# Reading a minibinder's interface with CheY

The surface this binder covers on the chemotaxis protein CheY, from Rhodobacterales, is mostly one helix, with small residues at its start, a tyrosine and an isoleucine in the middle, and several positive side chains.

Target sequence: MIPTFVVDDVASDRYIARRRLTKNGHFHPIRESADGTEFLERFFATDRPAPDKDTPPELILLDINMPELDGFETIEELKRRRSAADADKQVVALFSSSDNERDQERSQLSGVVEHFFTKPISDAAIEEILETYRARGYL

Starting binder, 74 residues: MRREEILYGLAYYYKKYGDDPDALLAAYRALAEKYSGPEQTDEETELVYKILRAAEEYKRTGRSFEELLKEAFP

Folding the sequences together gives this model.
Amino acid sequence: MIPTFVVDDVASDRYIARRRLTKNGHFHPIRESADGTEFLERFFATDRPAPDKDTPPELILLDINMPELDGFETIEELKRRRSAADADKQVVALFSSSDNERDQERSQLSGVVEHFFTKPISDAAIEEILETYRARGYL
Amino acid sequence: MRREEILYGLAYYYKKYGDDPDALLAAYRALAEKYSGPEQTDEETELVYKILRAAEEYKRTGRSFEELLKEAFP
Repeated sequence: MIPTFVVDDVASDRYIARRRLTKNGHFHPIRESADGTEFLERFFATDRPAPDKDTPPELILLDINMPELDGFETIEELKRRRSAADADKQVVALFSSSDNERDQERSQLSGVVEHFFTKPISDAAIEEILETYRARGYL
Repeated sequence: MRREEILYGLAYYYKKYGDDPDALLAAYRALAEKYSGPEQTDEETELVYKILRAAEEYKRTGRSFEELLKEAFP
């Protein structure tokens, strides 16, 4: 089961993501945050048990357009705060309200983003995410 | 069956909170959680999604919620 964190300030987009991920059946537990700051605080909380070696990397579904701390700023803070040993313990997928080349280029240059999709999350996007996990040997 | 319950909740909360976009959205988020179990059909999911999206646009822009619903359910 893929642990998942949905980060998006729009309740409808979080709702549809949770529903489609739940129906797919590969994603559990699913956590949600409405902003990047709350996500970072919860993601780096020190009272969480360490994942064992068989636990898949955590999927982070991250909206670009969020108030105060946007998706790209959130990614930069994630990169800054995680240890080098933890760099391969996340899969980051960015979500945008529109498919524009500037955001796609920024996501590629981040060095962290595995997927760039348009909102709302589709079943096709979920299958692309699953292929990443299969390629890494977790499914 | 549950479609009718969701539509009843839509009308009920719009009547109750339609002049307060924050309260309306909060009510529809609670409605969405009520129906978010494993038994939820794709049709029910799309219905709830469209309701939430319309309520969020109403809050963001102040456009008529009724017009936003018409756009979501032509």

All structures and outcomes here are computed, not measured. Residues belong to the binder unless marked as the target's.

At the start, A32 on binder helix 2 and V48, Y49 and L52 on helix 3 surround target Y15. E56 hydrogen-bonds to target A11 and S12, while the loop between these helices reaches target R19. Each trial edits the current lead, the best design so far.

## Trial 1: T45Y and L52N

If we swap in T45Y and L52N, does the binder hold on any differently?

Prediction: Yes, it loses much of its hold.

On helix 3, T45 rests against target R19, and L52 against target S12 and Y15. The variant has no reliable placement. Polar asparagine may suit that aromatic ring poorly, but either edit could be responsible.

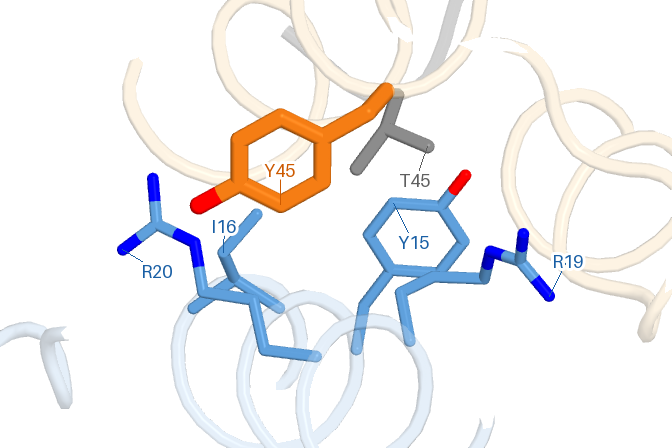
T45Y overlaid on the earlier pose near target Y15, I16, R19 and R20, with the old side chain gray, the new orange and target residues blue. Here and below, any dashes link polar atoms that lie close in one sampled model; some don't hold up in repeat predictions, and the text doesn't count them.

## Trial 2: Y49P and L52F

What would you expect from Y49P and L52F?

Prediction: Expect much weaker binding.

Y49 lies against target S12, Y15, I16 and P120, next to L52. After the edits, the binding arrangement is uncertain. Proline probably disturbs helix 3, and phenylalanine may crowd the space leucine fills.

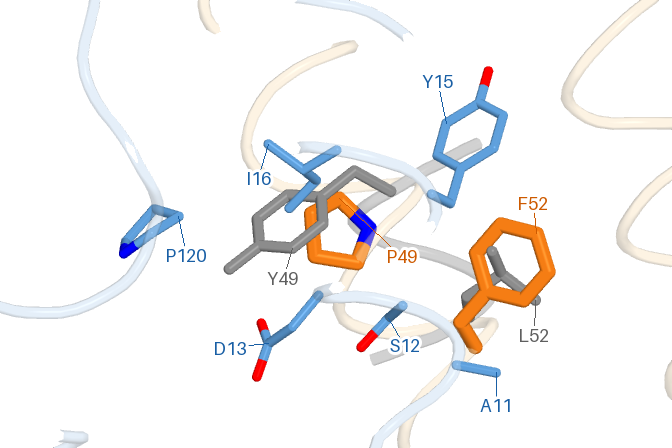
Y49P and L52F with target A11, S12, D13, Y15, I16 and P120.

## Trial 3: S36V and D42H

Should S36V with D42H be avoided?

Prediction: Yes, binding drops.

Loop residue S36 only grazes target R19, whereas D42 on helix 3 forms a salt bridge with target K23. The new contacts are unclear, though losing a negative charge beside this positive patch is a plausible cost.

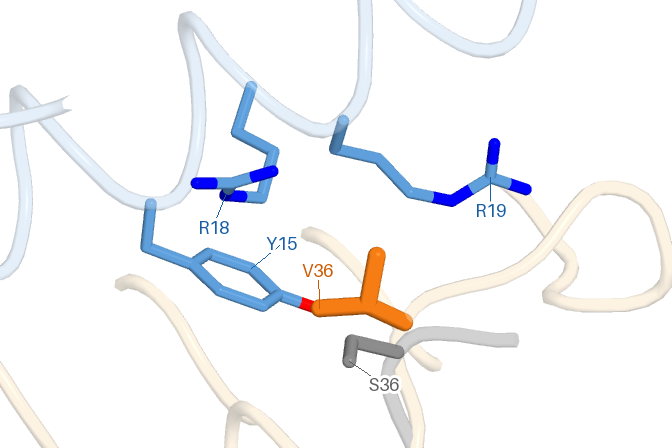
S36V near target Y15, R18 and R19.

## Trial 4: D42L and L52R

Does the D42L and L52R variant hold on more tightly?

Prediction: Seemingly not; its grip loosens greatly.

No dependable complex emerges. Leucine cannot keep the salt bridge to target K23, and arginine brings a long, charged chain where L52 meets target S12 and Y15. Both may hurt.

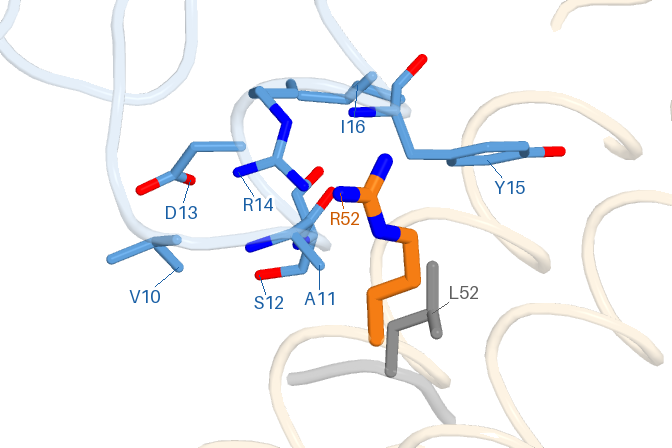
L52R overlaid on the earlier pose, along target V10 to I16.

## Trial 5: K34A and Q40A

With K34A and Q40A swapped in, does the hold change?

Prediction: Not really; it is about the same.

Position 34 on helix 2 makes no lasting target contact either way. In the loop, A40 gives up glutamine's side-chain hydrogen bonds to target Y15 and R19 but keeps the backbone bond to the latter. Y35 gains a backbone bond to target Y15. The glutamine side chain looks dispensable, but the starting design remains the current lead.

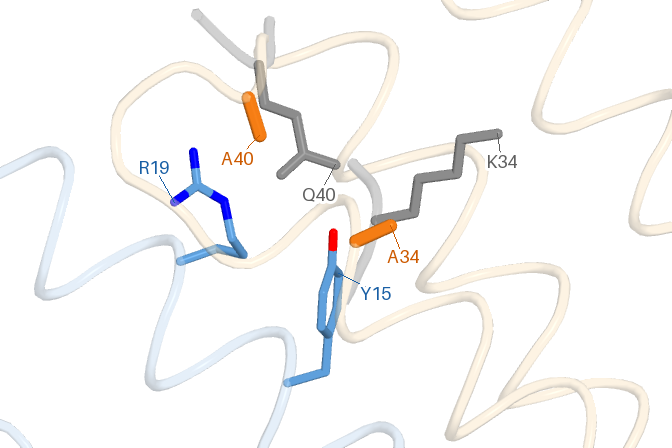
Q40A and K34A with target Y15 and R19.

## Trial 6: Q40W and D42W

What would you expect if Q40W and D42W were applied?

Prediction: Weaker binding, likely.

Bulky rings replace Q40, which bonds to target Y15 and R19, and D42, which pairs with target K23. Where the binder then sits is unclear; crowding or the lost charge could be the cause.

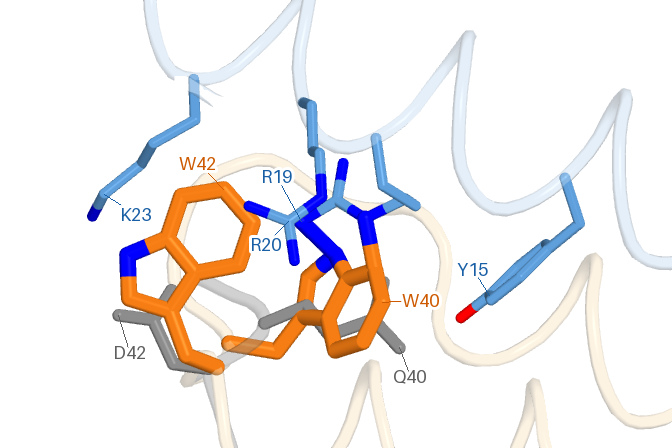
Q40W and D42W beside target Y15, R19, R20 and K23.

## Trial 7: G37A and Q40K

Should G37A with Q40K be avoided?

Prediction: Yes, binding falls.

Both original loop residues make backbone hydrogen bonds with target R19, and the variant finds no convincing fit. Alanine may restrict a turn that glycine allows, and lysine may repel the target's arginine.

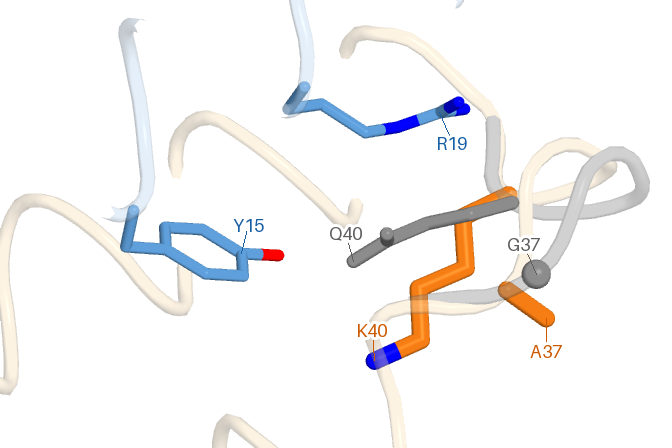
Q40K and G37A near target Y15 and R19.

## Trial 8: R29E and T45W

Does the R29E and T45W variant grip more tightly?

Prediction: Seemingly yes.

On helix 2, R29 sits near the like charge of target R14. E29 turns this into a salt bridge and still touches target A11. On helix 3, T45 reaches only target R19, while the broad W45 ring covers target Y15 and I16 too.

Elsewhere, D42 gains a salt bridge to target R19, G37 loses its bond to that residue, and R53 meets target S12. Charge matching and wider packing may both help. Both edits enter the current lead.

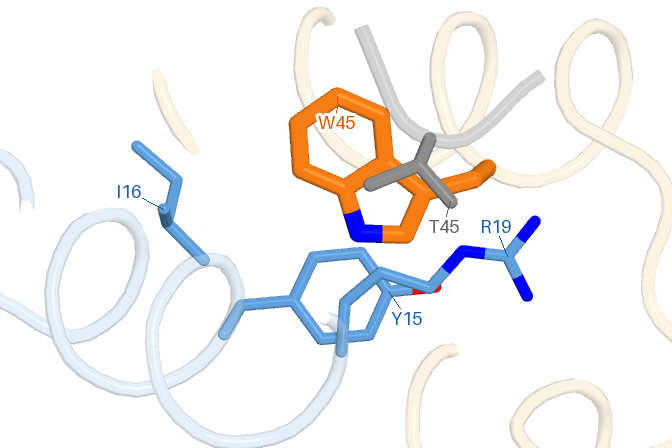
T45W against target Y15, I16 and R19.

## Trial 9: L52S and R53Q

If we introduce L52S and R53Q, does the binder hold on differently?

Prediction: Yes, far more weakly.

L52 and R53 both touch target S12, and L52 also meets target Y15. The variant cannot be placed reliably. Small, polar serine probably leaves a gap, although glutamine may share the blame.

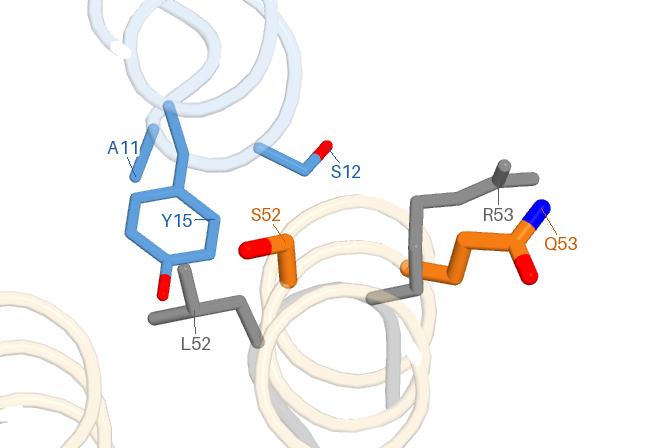
L52S and R53Q overlaid on the earlier pose, by target A11, S12 and Y15.

## Trial 10: A32E and W45Y

What would you expect from A32E and W45Y?

Prediction: Much weaker binding, probably.

A32 and W45 both contact target Y15, and their replacements yield no trustworthy arrangement. Glutamate may force charge into a snug spot, while tyrosine offers less surface than tryptophan.

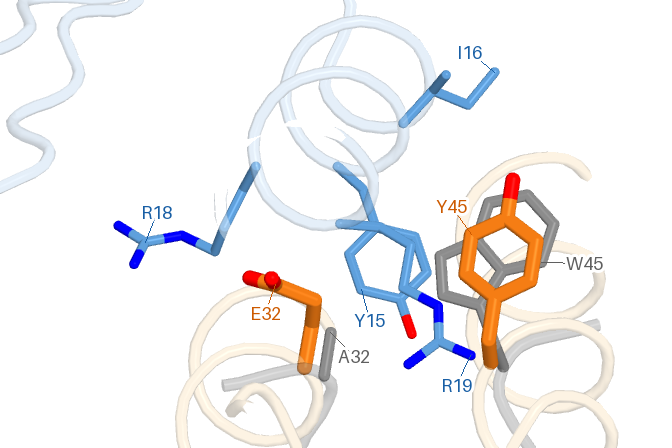
W45Y and A32E with target Y15, I16, R18 and R19.

## Trial 11: A32S and Y49W

Should A32S with Y49W be avoided?

Prediction: Yes, binding drops sharply.

The binder sits differently. S32 loses alanine's contact with target Y15. W49 leaves target S12 and Y15, lies against target I16, K119 and P120, and hydrogen-bonds to target D13. These new contacts apparently cannot replace the old packing.

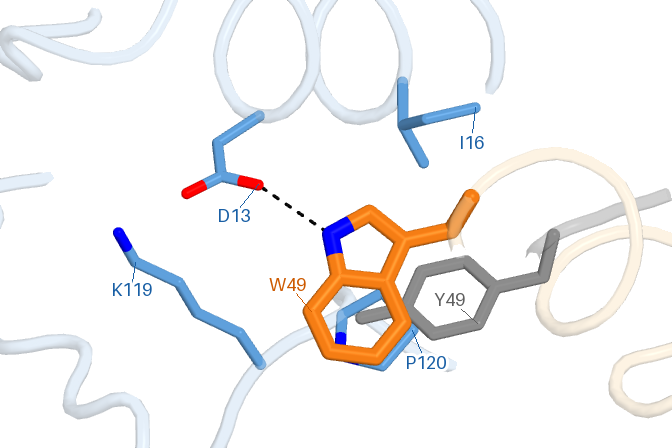
Y49W near target D13, I16, K119 and P120, with the old binder overlaid on the new pose.

## Trial 12: Q40I and S64D

Does the Q40I and S64D variant hold on more tightly?

Prediction: Seemingly yes, by a large margin.

I40 keeps the backbone bond to target R19 but loses glutamine's packing there and its bond to target Y15. Loop position 64 has no steady target contact before or after. Y35 and T41 gain backbone bonds to target Y15 and R19, respectively, and L52 reaches target A11.

The loop around I40 may settle better, but the contacts do not fully explain the gain or show which edit causes it. Both join the current lead.

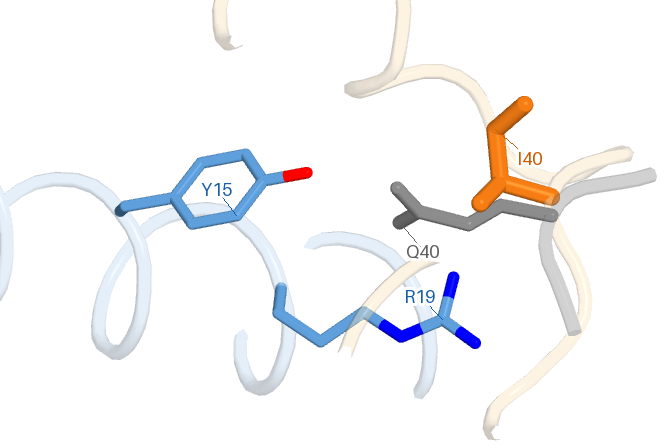
Q40I beside target Y15 and R19.

## Trial 13: L25A and I51G

If we swap in L25A and I51G, does the hold change?

Prediction: Yes, it weakens greatly.

Neither L25 on helix 2 nor I51 on helix 3 steadily touches the target, yet the variant's placement becomes uncertain. Interface contacts do not explain this; the binder's own packing may suffer.

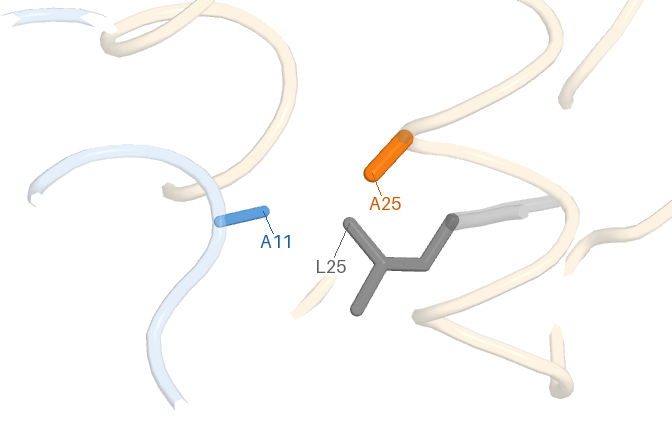
L25A overlaid on the earlier pose, near target A11.

## Trial 14: P38A and L52H

What would you expect with P38A and L52H applied?

Prediction: Expect far weaker binding.

Loop residue P38 touches target T22, and L52 fits against target A11, S12 and Y15. No clear binding mode remains. Alanine may loosen the loop, and histidine may be too polar for leucine's place.

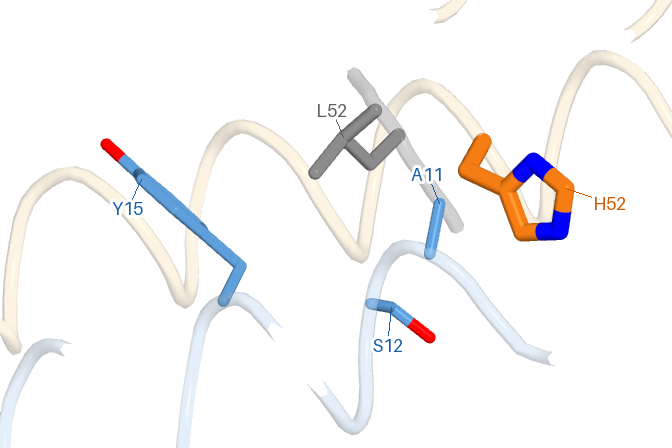
L52H overlaid on the earlier pose, by target A11, S12 and Y15.

## Trial 15: A32Q and Y35K

Should A32Q with Y35K be avoided?

Prediction: Yes, binding falls steeply.

A32 and loop residue Y35 both engage target Y15, through packing and a backbone bond respectively. The new contacts are unresolved. Glutamine may be too large, and lysine adds positive charge near an already positive helix.

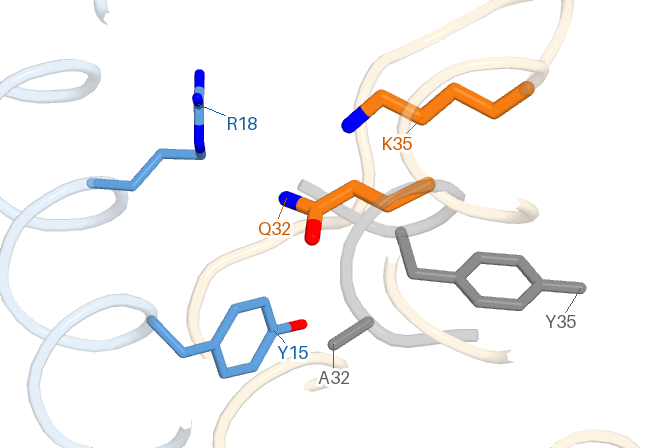
A32Q and Y35K overlaid on the earlier pose, near target Y15 and R18.

## Trial 16: K50L and I51G

Does the K50L and I51G variant grip more tightly?

Prediction: Seemingly not; its grip stays similar.

These helix 3 positions make no lasting target contact in either design, and the current lead stands. Tolerance of I51G here suggests that trial 13 suffers from L25A, alone or combined with the glycine.

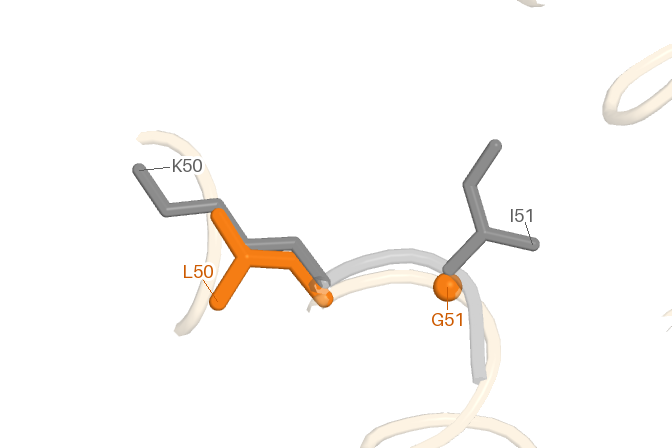
K50L and I51G, with no target residue close enough to draw.

## Trial 17: E29D and Y35I

With E29D and Y35I swapped in, does the binder hold on differently?

Prediction: Yes, much of its hold goes.

The variant lacks a dependable fit. Aspartate keeps the charge of E29 but may fall short of target R14. Branched isoleucine may reshape the loop where Y35 makes its backbone bond to target Y15.

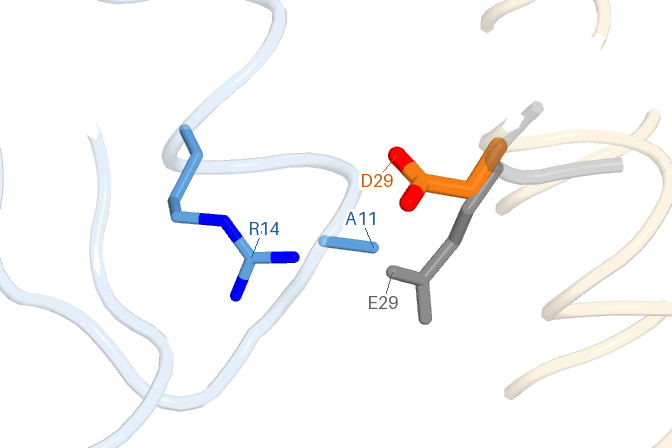
E29D overlaid on the earlier pose, near target A11 and R14.

## Trial 18: E29K and Y49A

What would you expect from E29K and Y49A?

Prediction: Much weaker binding, likely.

Lysine returns positive charge to the position facing target R14, and alanine removes the ring covering target S12, Y15 and I16. Either could explain why no credible arrangement appears.

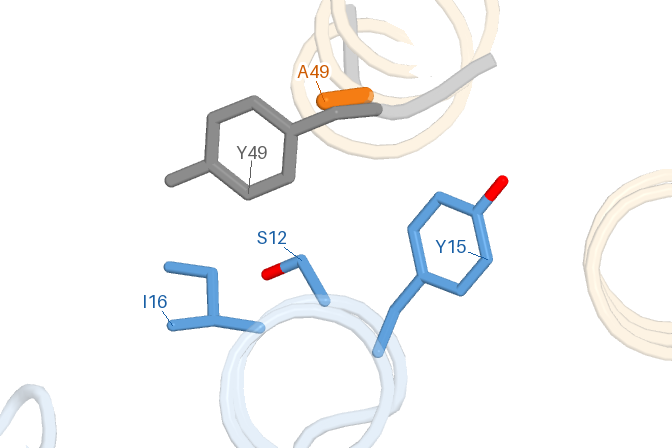
Y49A overlaid on the earlier pose, by target S12, Y15 and I16.

## The resulting design

The best design comes from trial 12. It carries R29E, Q40I, T45W and S64D, has a confidently modelled interface, and is predicted to bind far better than the start.

Final sequence: MRREEILYGLAYYYKKYGDDPDALLAAYEALAEKYSGPEITDEEWELVYKILRAAEEYKRTGRDFEELLKEAFP

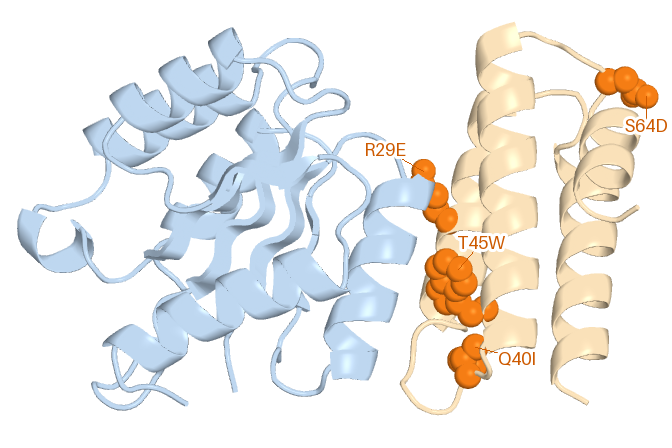
The whole final complex, with the target pale blue, the binder pale orange and side chains that differ from the start as orange spheres.

## What this target wants

The predictions favor a largely nonpolar cradle around target Y15: small A32, aliphatic V48 and L52, and aromatic W45 and Y49, which also cover target I16. Around it they favor acidic side chains, with E29 facing target R14 and D42 facing target R19 and K23. E56 hydrogen-bonds to target A11 and S12, though, like V48, it is never varied.

The loop holds target Y15 and R19 through backbone bonds at Y35, I40 and T41, so position 40 appears not to need a polar side chain.

Because the edits come in pairs, advice on single positions is inference. The predictions argue against larger or polar residues at 32, replacing Y49 or L52, removing the charge at 42, and putting positive charge at 29. They also suggest care with residues such as L25, which may support the binder's fold without steadily touching CheY.